The target is the pEK499-p136 HEPN domain-containing protein from Prevotellaceae.

Target sequence: MEIAKEDKVKCFDFLSEFEKTIKPNFGSYNINDDHLSRFLNENKIFLGKTNKADRAKALKSRYYIVFEQTKPCGKDNDVVHHLLRHIRNAIAHGHIIKKGNNKFYIEDMKETGIMTMEGNIAKNEFFLLLEQLKQTRA

Starting minibinder: MDESIKIQERALKHMKLALEFYKKEKDKEEKDILYQSFLLYFDVVKLMYKEVKNKPSGKKGKEILKKAKELKKEIDKKFNSQ

The predicted pose of the binder on its target:
Amino acid sequence: MEIAKEDKVKCFDFLSEFEKTIKPNFGSYNINDDHLSRFLNENKIFLGKTNKADRAKALKSRYYIVFEQTKPCGKDNDVVHHLLRHIRNAIAHGHIIKKGNNKFYIEDMKETGIMTMEGNIAKNEFFLLLEQLKQTRA
Amino acid sequence: MDESIKIQERALKHMKLALEFYKKEKDKEEKDILYQSFLLYFDVVKLMYKEVKNKPSGKKGKEILKKAKELKKEIDKKFNSQ
């Protein structure tokens, strides 16, 4: 089901902020930020990789996003930036779907159909997560 | 101001930003994402115009749609030339 108009506006604001601010600041975000860690724990949000083990953990979690967290040759990798990039892609391709009144299903994939991100998360926690991720910037 | 007009104005602002980033972007995959984002913003401008066209604010809504169409022509010229 298509997401609400108000949620589309928030998503479009994020798309522009990604291009204006997030993309130029690659390497500035911190996946180990204490505020982010507390937020994830308090809201029972699992962030993981796309491998079988992490997908199994995601199925046991209240909310989750699994995504490709690194490039194969990246040395100074920014996991938060890659998460924000996958979310940007999902929104731009229209791969954010309403599940009931308060939940989103999100996905990103290559043109070949290979999944690079999949997530299940409540709407309010999703938008709060975006803010928490952005605030990990040093 | 009519809520649909506010949404149109935000979408138009996003169209302008996406076009400017599209012009500067050299990576093909990133350019394609910017073009898709632009099209989503344009769709919202068109959708919100349908909400206001028969209201007093319809004049403003038509003005915004005209500006959006001009941006669409500009980005399409660049897209079609690659």

Every structure and binding outcome here is a computational prediction, and none has been measured.

## Binder positions 21 and 37

Is a candidate with F21K and S37A better than the starting design, worse, or tied? Much worse, by prediction. The F21 ring rests against target E19 and K20, and lysine trades that packing for a salt bridge to E19, perhaps a poor exchange. Position 37 only grazes the target either way. Binder H14 also loses its hydrogen bonds to target D13 and S16.

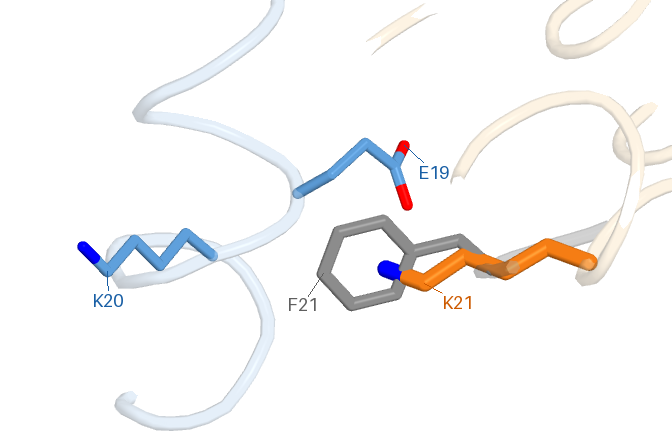
F21K beside target E19 and K20, with the old side chain gray, the new one orange and target residues blue. Dashes in these pictures mark polar contacts in a single prediction; the text follows the consensus of the predictions, so the two can differ.

## Positions 21 and 44

Are F21Q and V44Y favourable or unfavourable for binding? Unfavourable, as modelled. Tyrosine keeps valine's contact with target F12 and adds K5 and K8, but glutamine hardly reaches target E19. The wider reach at 44 may not repay the missing ring at 21.

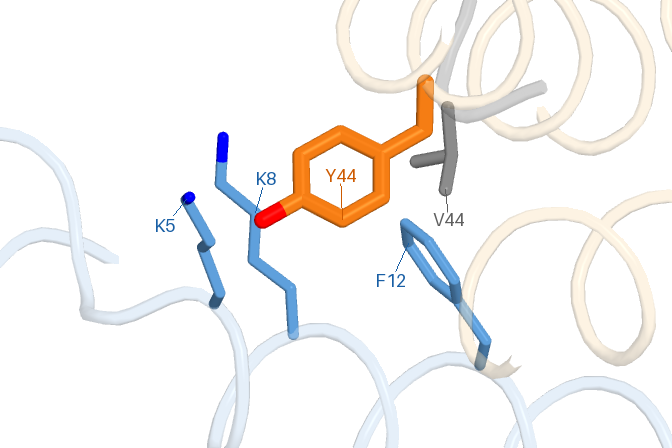
V44Y with target K5, K8 and F12.

## Positions 9 and 40

Following E9L and L40F, how does the binder compare? It is predicted to bind better, and becomes the working design. Position 9 has no lasting target contact before or after. L40 touches target F12 and A92, whereas phenylalanine spans K8, C11, F12, L15 and I91, and binder I7, R10 and A11 now also meet F12. A larger ring filling this mostly hydrophobic patch is the likely explanation, though the changes are not tested apart.

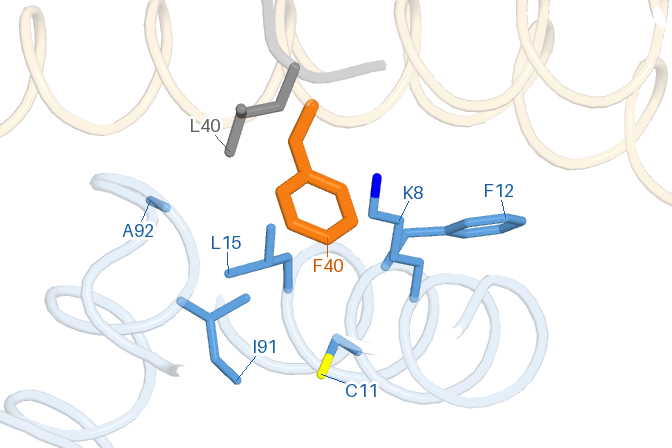
L40F among target K8, C11, F12, L15, I91 and A92.

## Positions 14 and 33

What verdict would you give H14L with I33N? Unfavourable; predicted binding falls sharply. No reliable bound arrangement emerges, so we can only reason from what is removed. Leucine cannot make H14's hydrogen bonds to target D13 and S16, and asparagine lacks the greasy surface that I33 lays against target R88, N89 and H93.

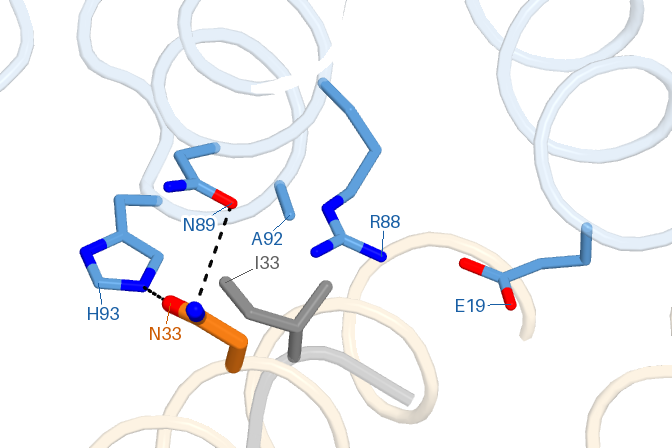
I33N near target R88, N89, A92 and H93.

## Positions 14 and 30

Are H14K and E30Y deleterious to binding? Yes, severely so in the prediction, which again cannot place the binder with confidence. E30 forms salt bridges with target K23 and R88, which neutral tyrosine cannot replace, and flexible lysine may be a poor substitute for the compact H14 ring.

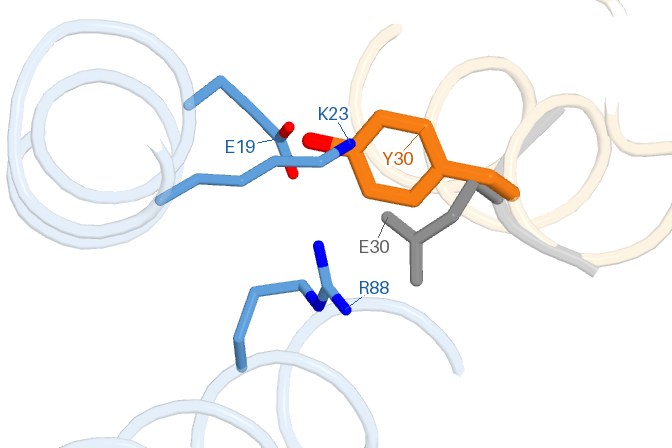
E30Y laid onto the earlier design's pose, near target E19, K23 and R88.

## Positions 10 and 34

True or false: the candidate with R10H and L34S binds less tightly than the working design. True, and by a wide predicted margin, with no trustworthy placement. R10 lies against target F12 and pairs with D13, while L34 leans on target E19. Both replacements are shorter and may fall short of those partners.

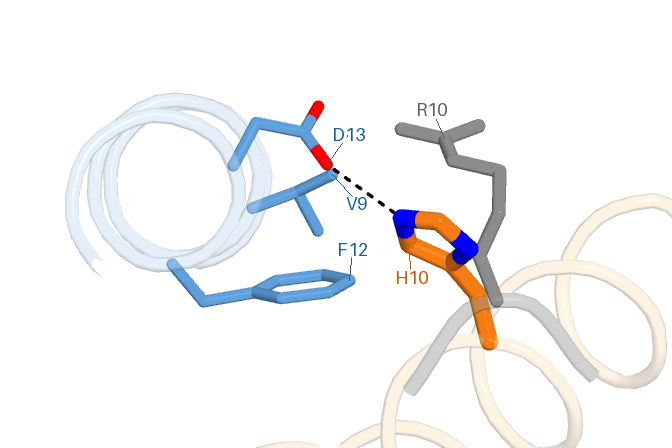
R10H near target V9, F12 and D13.

## Positions 17 and 36

Better, worse or tied: where do L17E and Q36H belong? Better, by prediction, and both join E9L and L40F in the working design. Glutamate keeps leucine's packing against target K20 and adds a salt bridge to it. Histidine touches target A92 and H93, as glutamine does. The new charge pair is a plausible source of the gain, but either change could contribute.

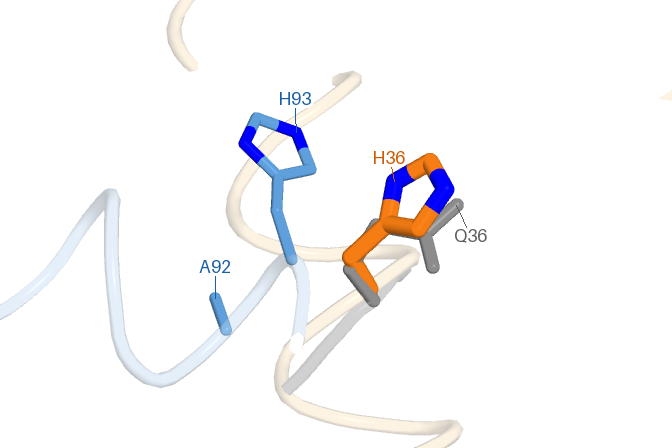
Q36H beside target A92 and H93.

## Positions 21 and 34

Do F21I and L34F favour binding or work against it? They are predicted to work strongly against it. Phenylalanine at 34 meets target E19 just as leucine does, while isoleucine at 21 loses steady contact with target E19 and K20. The nearby salt bridge from binder E25 to target K23 goes too. A ring at 34 seems no substitute for one at 21.

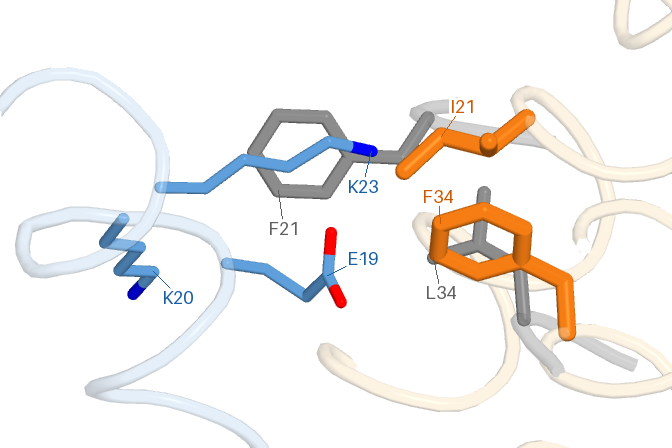
L34F and F21I near target E19, K20 and K23.

## Positions 11 and 51

After A11L and E51P, how does the candidate compare with the working design? Its computed binding is far weaker. Leucine touches target F12, as alanine does, but may crowd it. Proline gives up E51's packing and salt bridge with target K5, and tends to disrupt a helix.

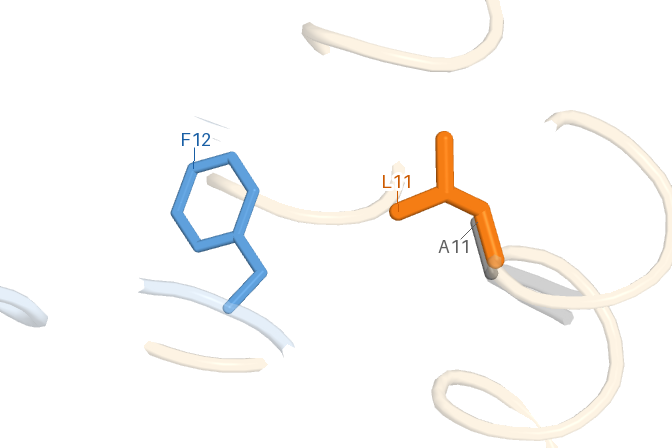
A11L against target F12.

## Positions 41 and 47

What is your verdict on Y41K with L47F? Neutral; predicted binding is about flat, so neither is carried forward. Y41 lies against target F12, L15 and S16 and hydrogen-bonds to the S16 backbone. Lysine loses L15 but still touches F12, bonds to S16 and adds a salt bridge to target E19. Phenylalanine at 47 extends leucine's contact with target K5 to K8 and V9. These gains may offset the losses, which include binder H14's bond to target D13.

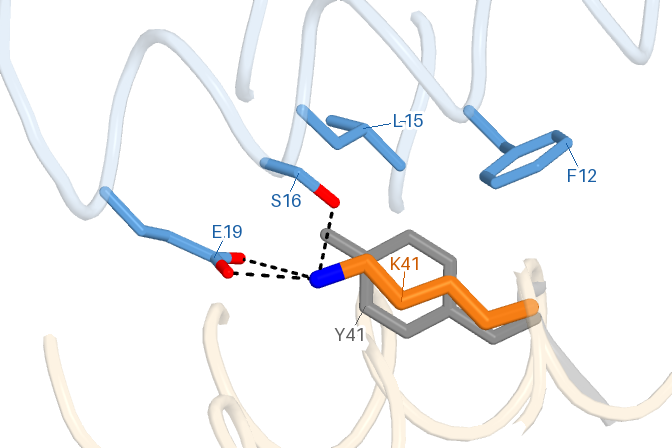
Y41K with target F12, L15, S16 and E19.

## Positions 33 and 41

Do I33D and Y41D harm binding? Yes, greatly, according to the prediction. Aspartate at 33 swaps packing on target R88 and N89 for a salt bridge to R88 and a hydrogen bond to H93. Aspartate at 41 only brushes target F12 and brings negative charge near target E19. The new polar links apparently cannot make up for the lost packing.

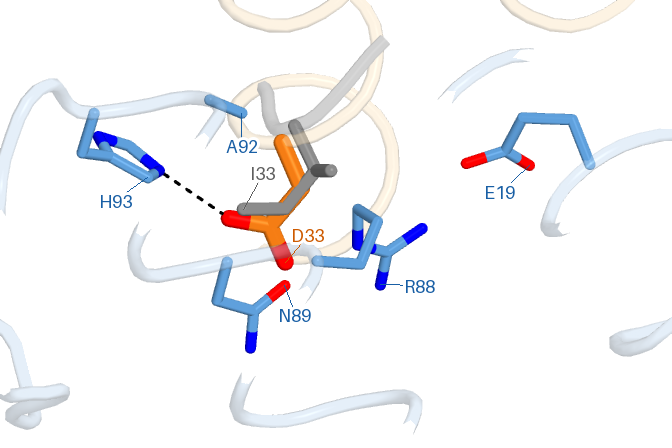
I33D near target E19, R88, N89, A92 and H93.

## Positions 14 and 33 again

True or false: H14R with I33S weakens binding. True; the computed drop is large. Arginine keeps histidine's partners, target F12, D13 and S16, now with a salt bridge to D13. Serine still touches target R88 and hydrogen-bonds to N89. These contacts do not explain the drop, though the loss of hydrophobic bulk at 33 may matter.

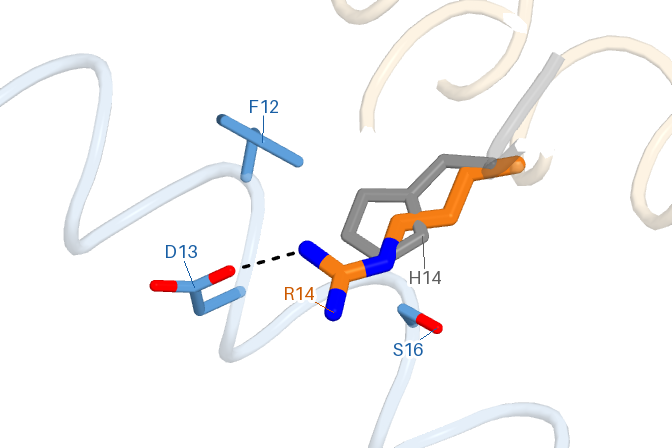
H14R with target F12, D13 and S16.

## Positions 21 and 33

Would you call F21L with I33K better, worse or a tie? Far worse, as modelled. Leucine scarcely meets target E19, so even another hydrophobic side chain misses the ring's contacts. Lysine keeps target R88 and N89 and adds a hydrogen bond to H93, but its positive charge may sit badly beside R88.

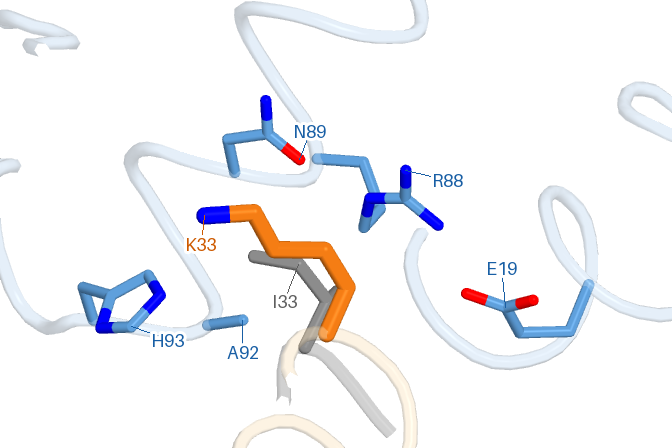
I33K near target E19, R88, N89, A92 and H93.

## Positions 11 and 47

Is the pairing of A11I and L47Y favourable or unfavourable? Very unfavourable, by prediction. Position 11 still touches target F12, and 47 still touches target K5, so the direct contacts explain little. Binder D32 loses its hydrogen bond to target H93. As with A11L, binder Y41 stops packing on target S16, suggesting that bulk at 11 shifts the fit.

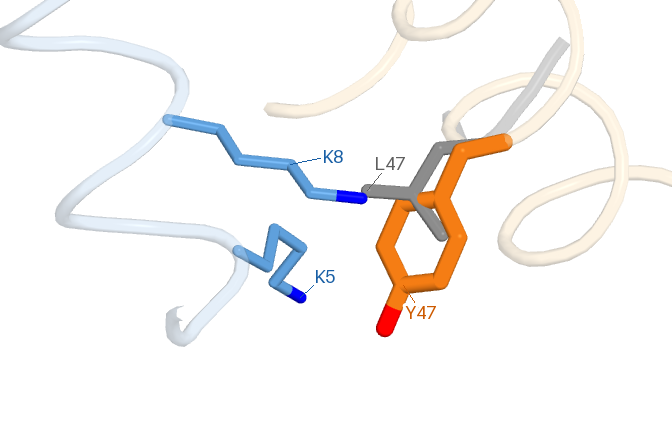
L47Y beside target K5 and K8.

## Positions 10 and 44

With R10L and V44I, how does binding compare? It is expected to be much weaker. Leucine keeps arginine's contact with target F12 but cannot form the salt bridge to D13. Position 44 moves from target F12 to K8, and binder A11 also leaves F12. The grip around that ring seems to loosen.

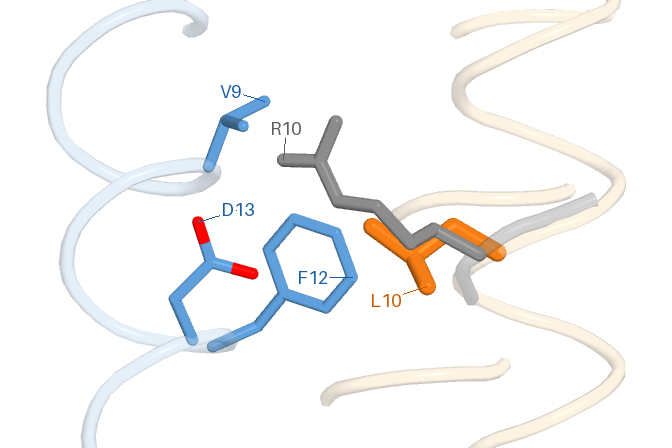
R10L near target V9, F12 and D13.

## Positions 30 and 41

What verdict do E30L and Y41F earn? Unfavourable; predicted binding plunges, and the binder's placement is uncertain. Leucine removes the charge that pairs with target K23 and R88, and phenylalanine removes the hydroxyl available to the target S16 backbone. Either loss could matter, though E30Y also accompanies an unresolved complex.

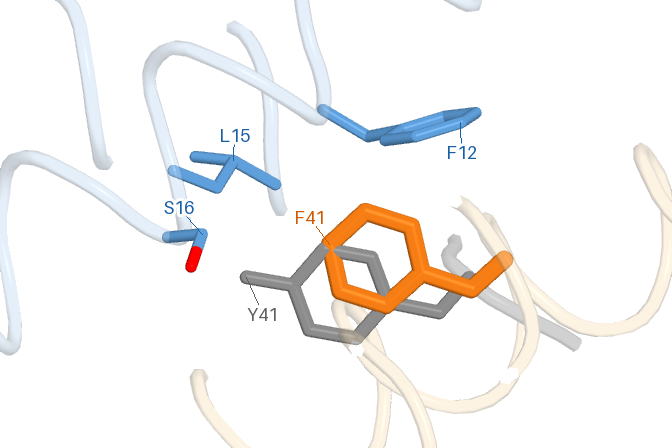
Y41F near target F12, L15 and S16.

## Positions 14 and 41

Are H14L and Y41Q deleterious? Yes, predicted binding declines. Leucine keeps the packing on target F12 and S16 but loses both hydrogen bonds, while glutamine only skims target F12 and L15. The binder does dock here, so H14L need not by itself cause the uncertain placement seen when it is paired with I33N.

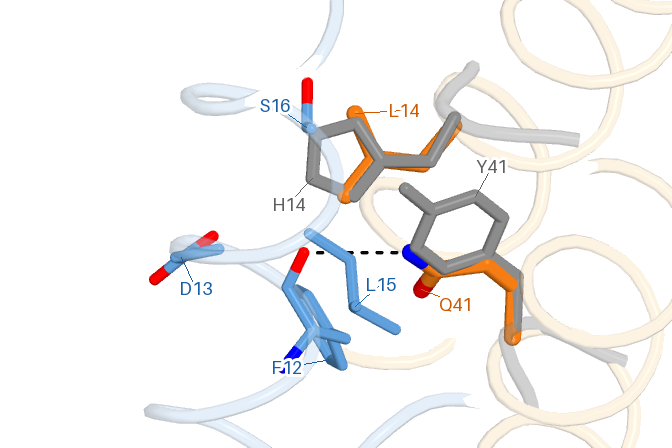
H14L and Y41Q with target F12, D13, L15 and S16.

## What this target wants

The best design carries E9L, L17E, Q36H and L40F. It has a confidently modelled interface and is predicted to bind far better than the starting design.

Final sequence: MDESIKIQLRALKHMKEALEFYKKEKDKEEKDILYHSFLFYFDVVKLMYKEVKNKPSGKKGKEILKKAKELKKEIDKKFNSQ

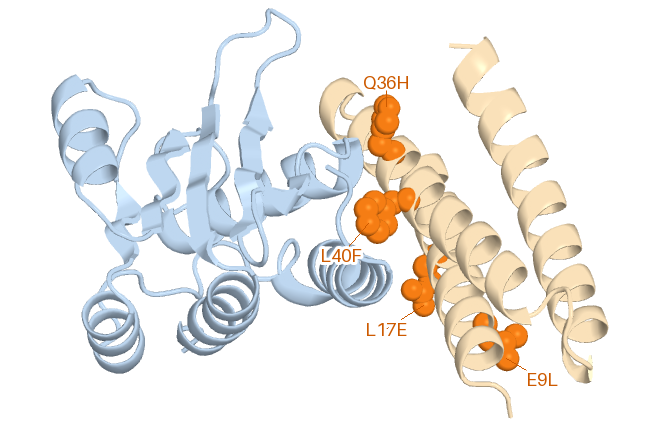
The final complex, with the target pale blue, the binder pale orange and side chains that differ from the start as orange spheres.

Because every candidate carries two changes, preferences at single positions are inferences. The predictions favor close packing around target F12, with an aromatic ring at binder position 40, small A11 and compact V44. They favor a ring at 21 against target E19 and K20, and hydrophobic I33 against R88 and N89. Position 41 seems to need both length and a hydrogen-bond donor for target S16, supplied by tyrosine or, alongside L47F, lysine.

Around that core, they favor histidine at binder position 14 for target D13 and S16, arginine at 10 for D13, and glutamates at 17 for K20, at 30 for K23 and R88, and at 51 for K5. They weigh against removing these charges, enlarging position 11, putting proline at 51, or trading the packing at 21 and 33 for polar side chains, even ones that form a new salt bridge.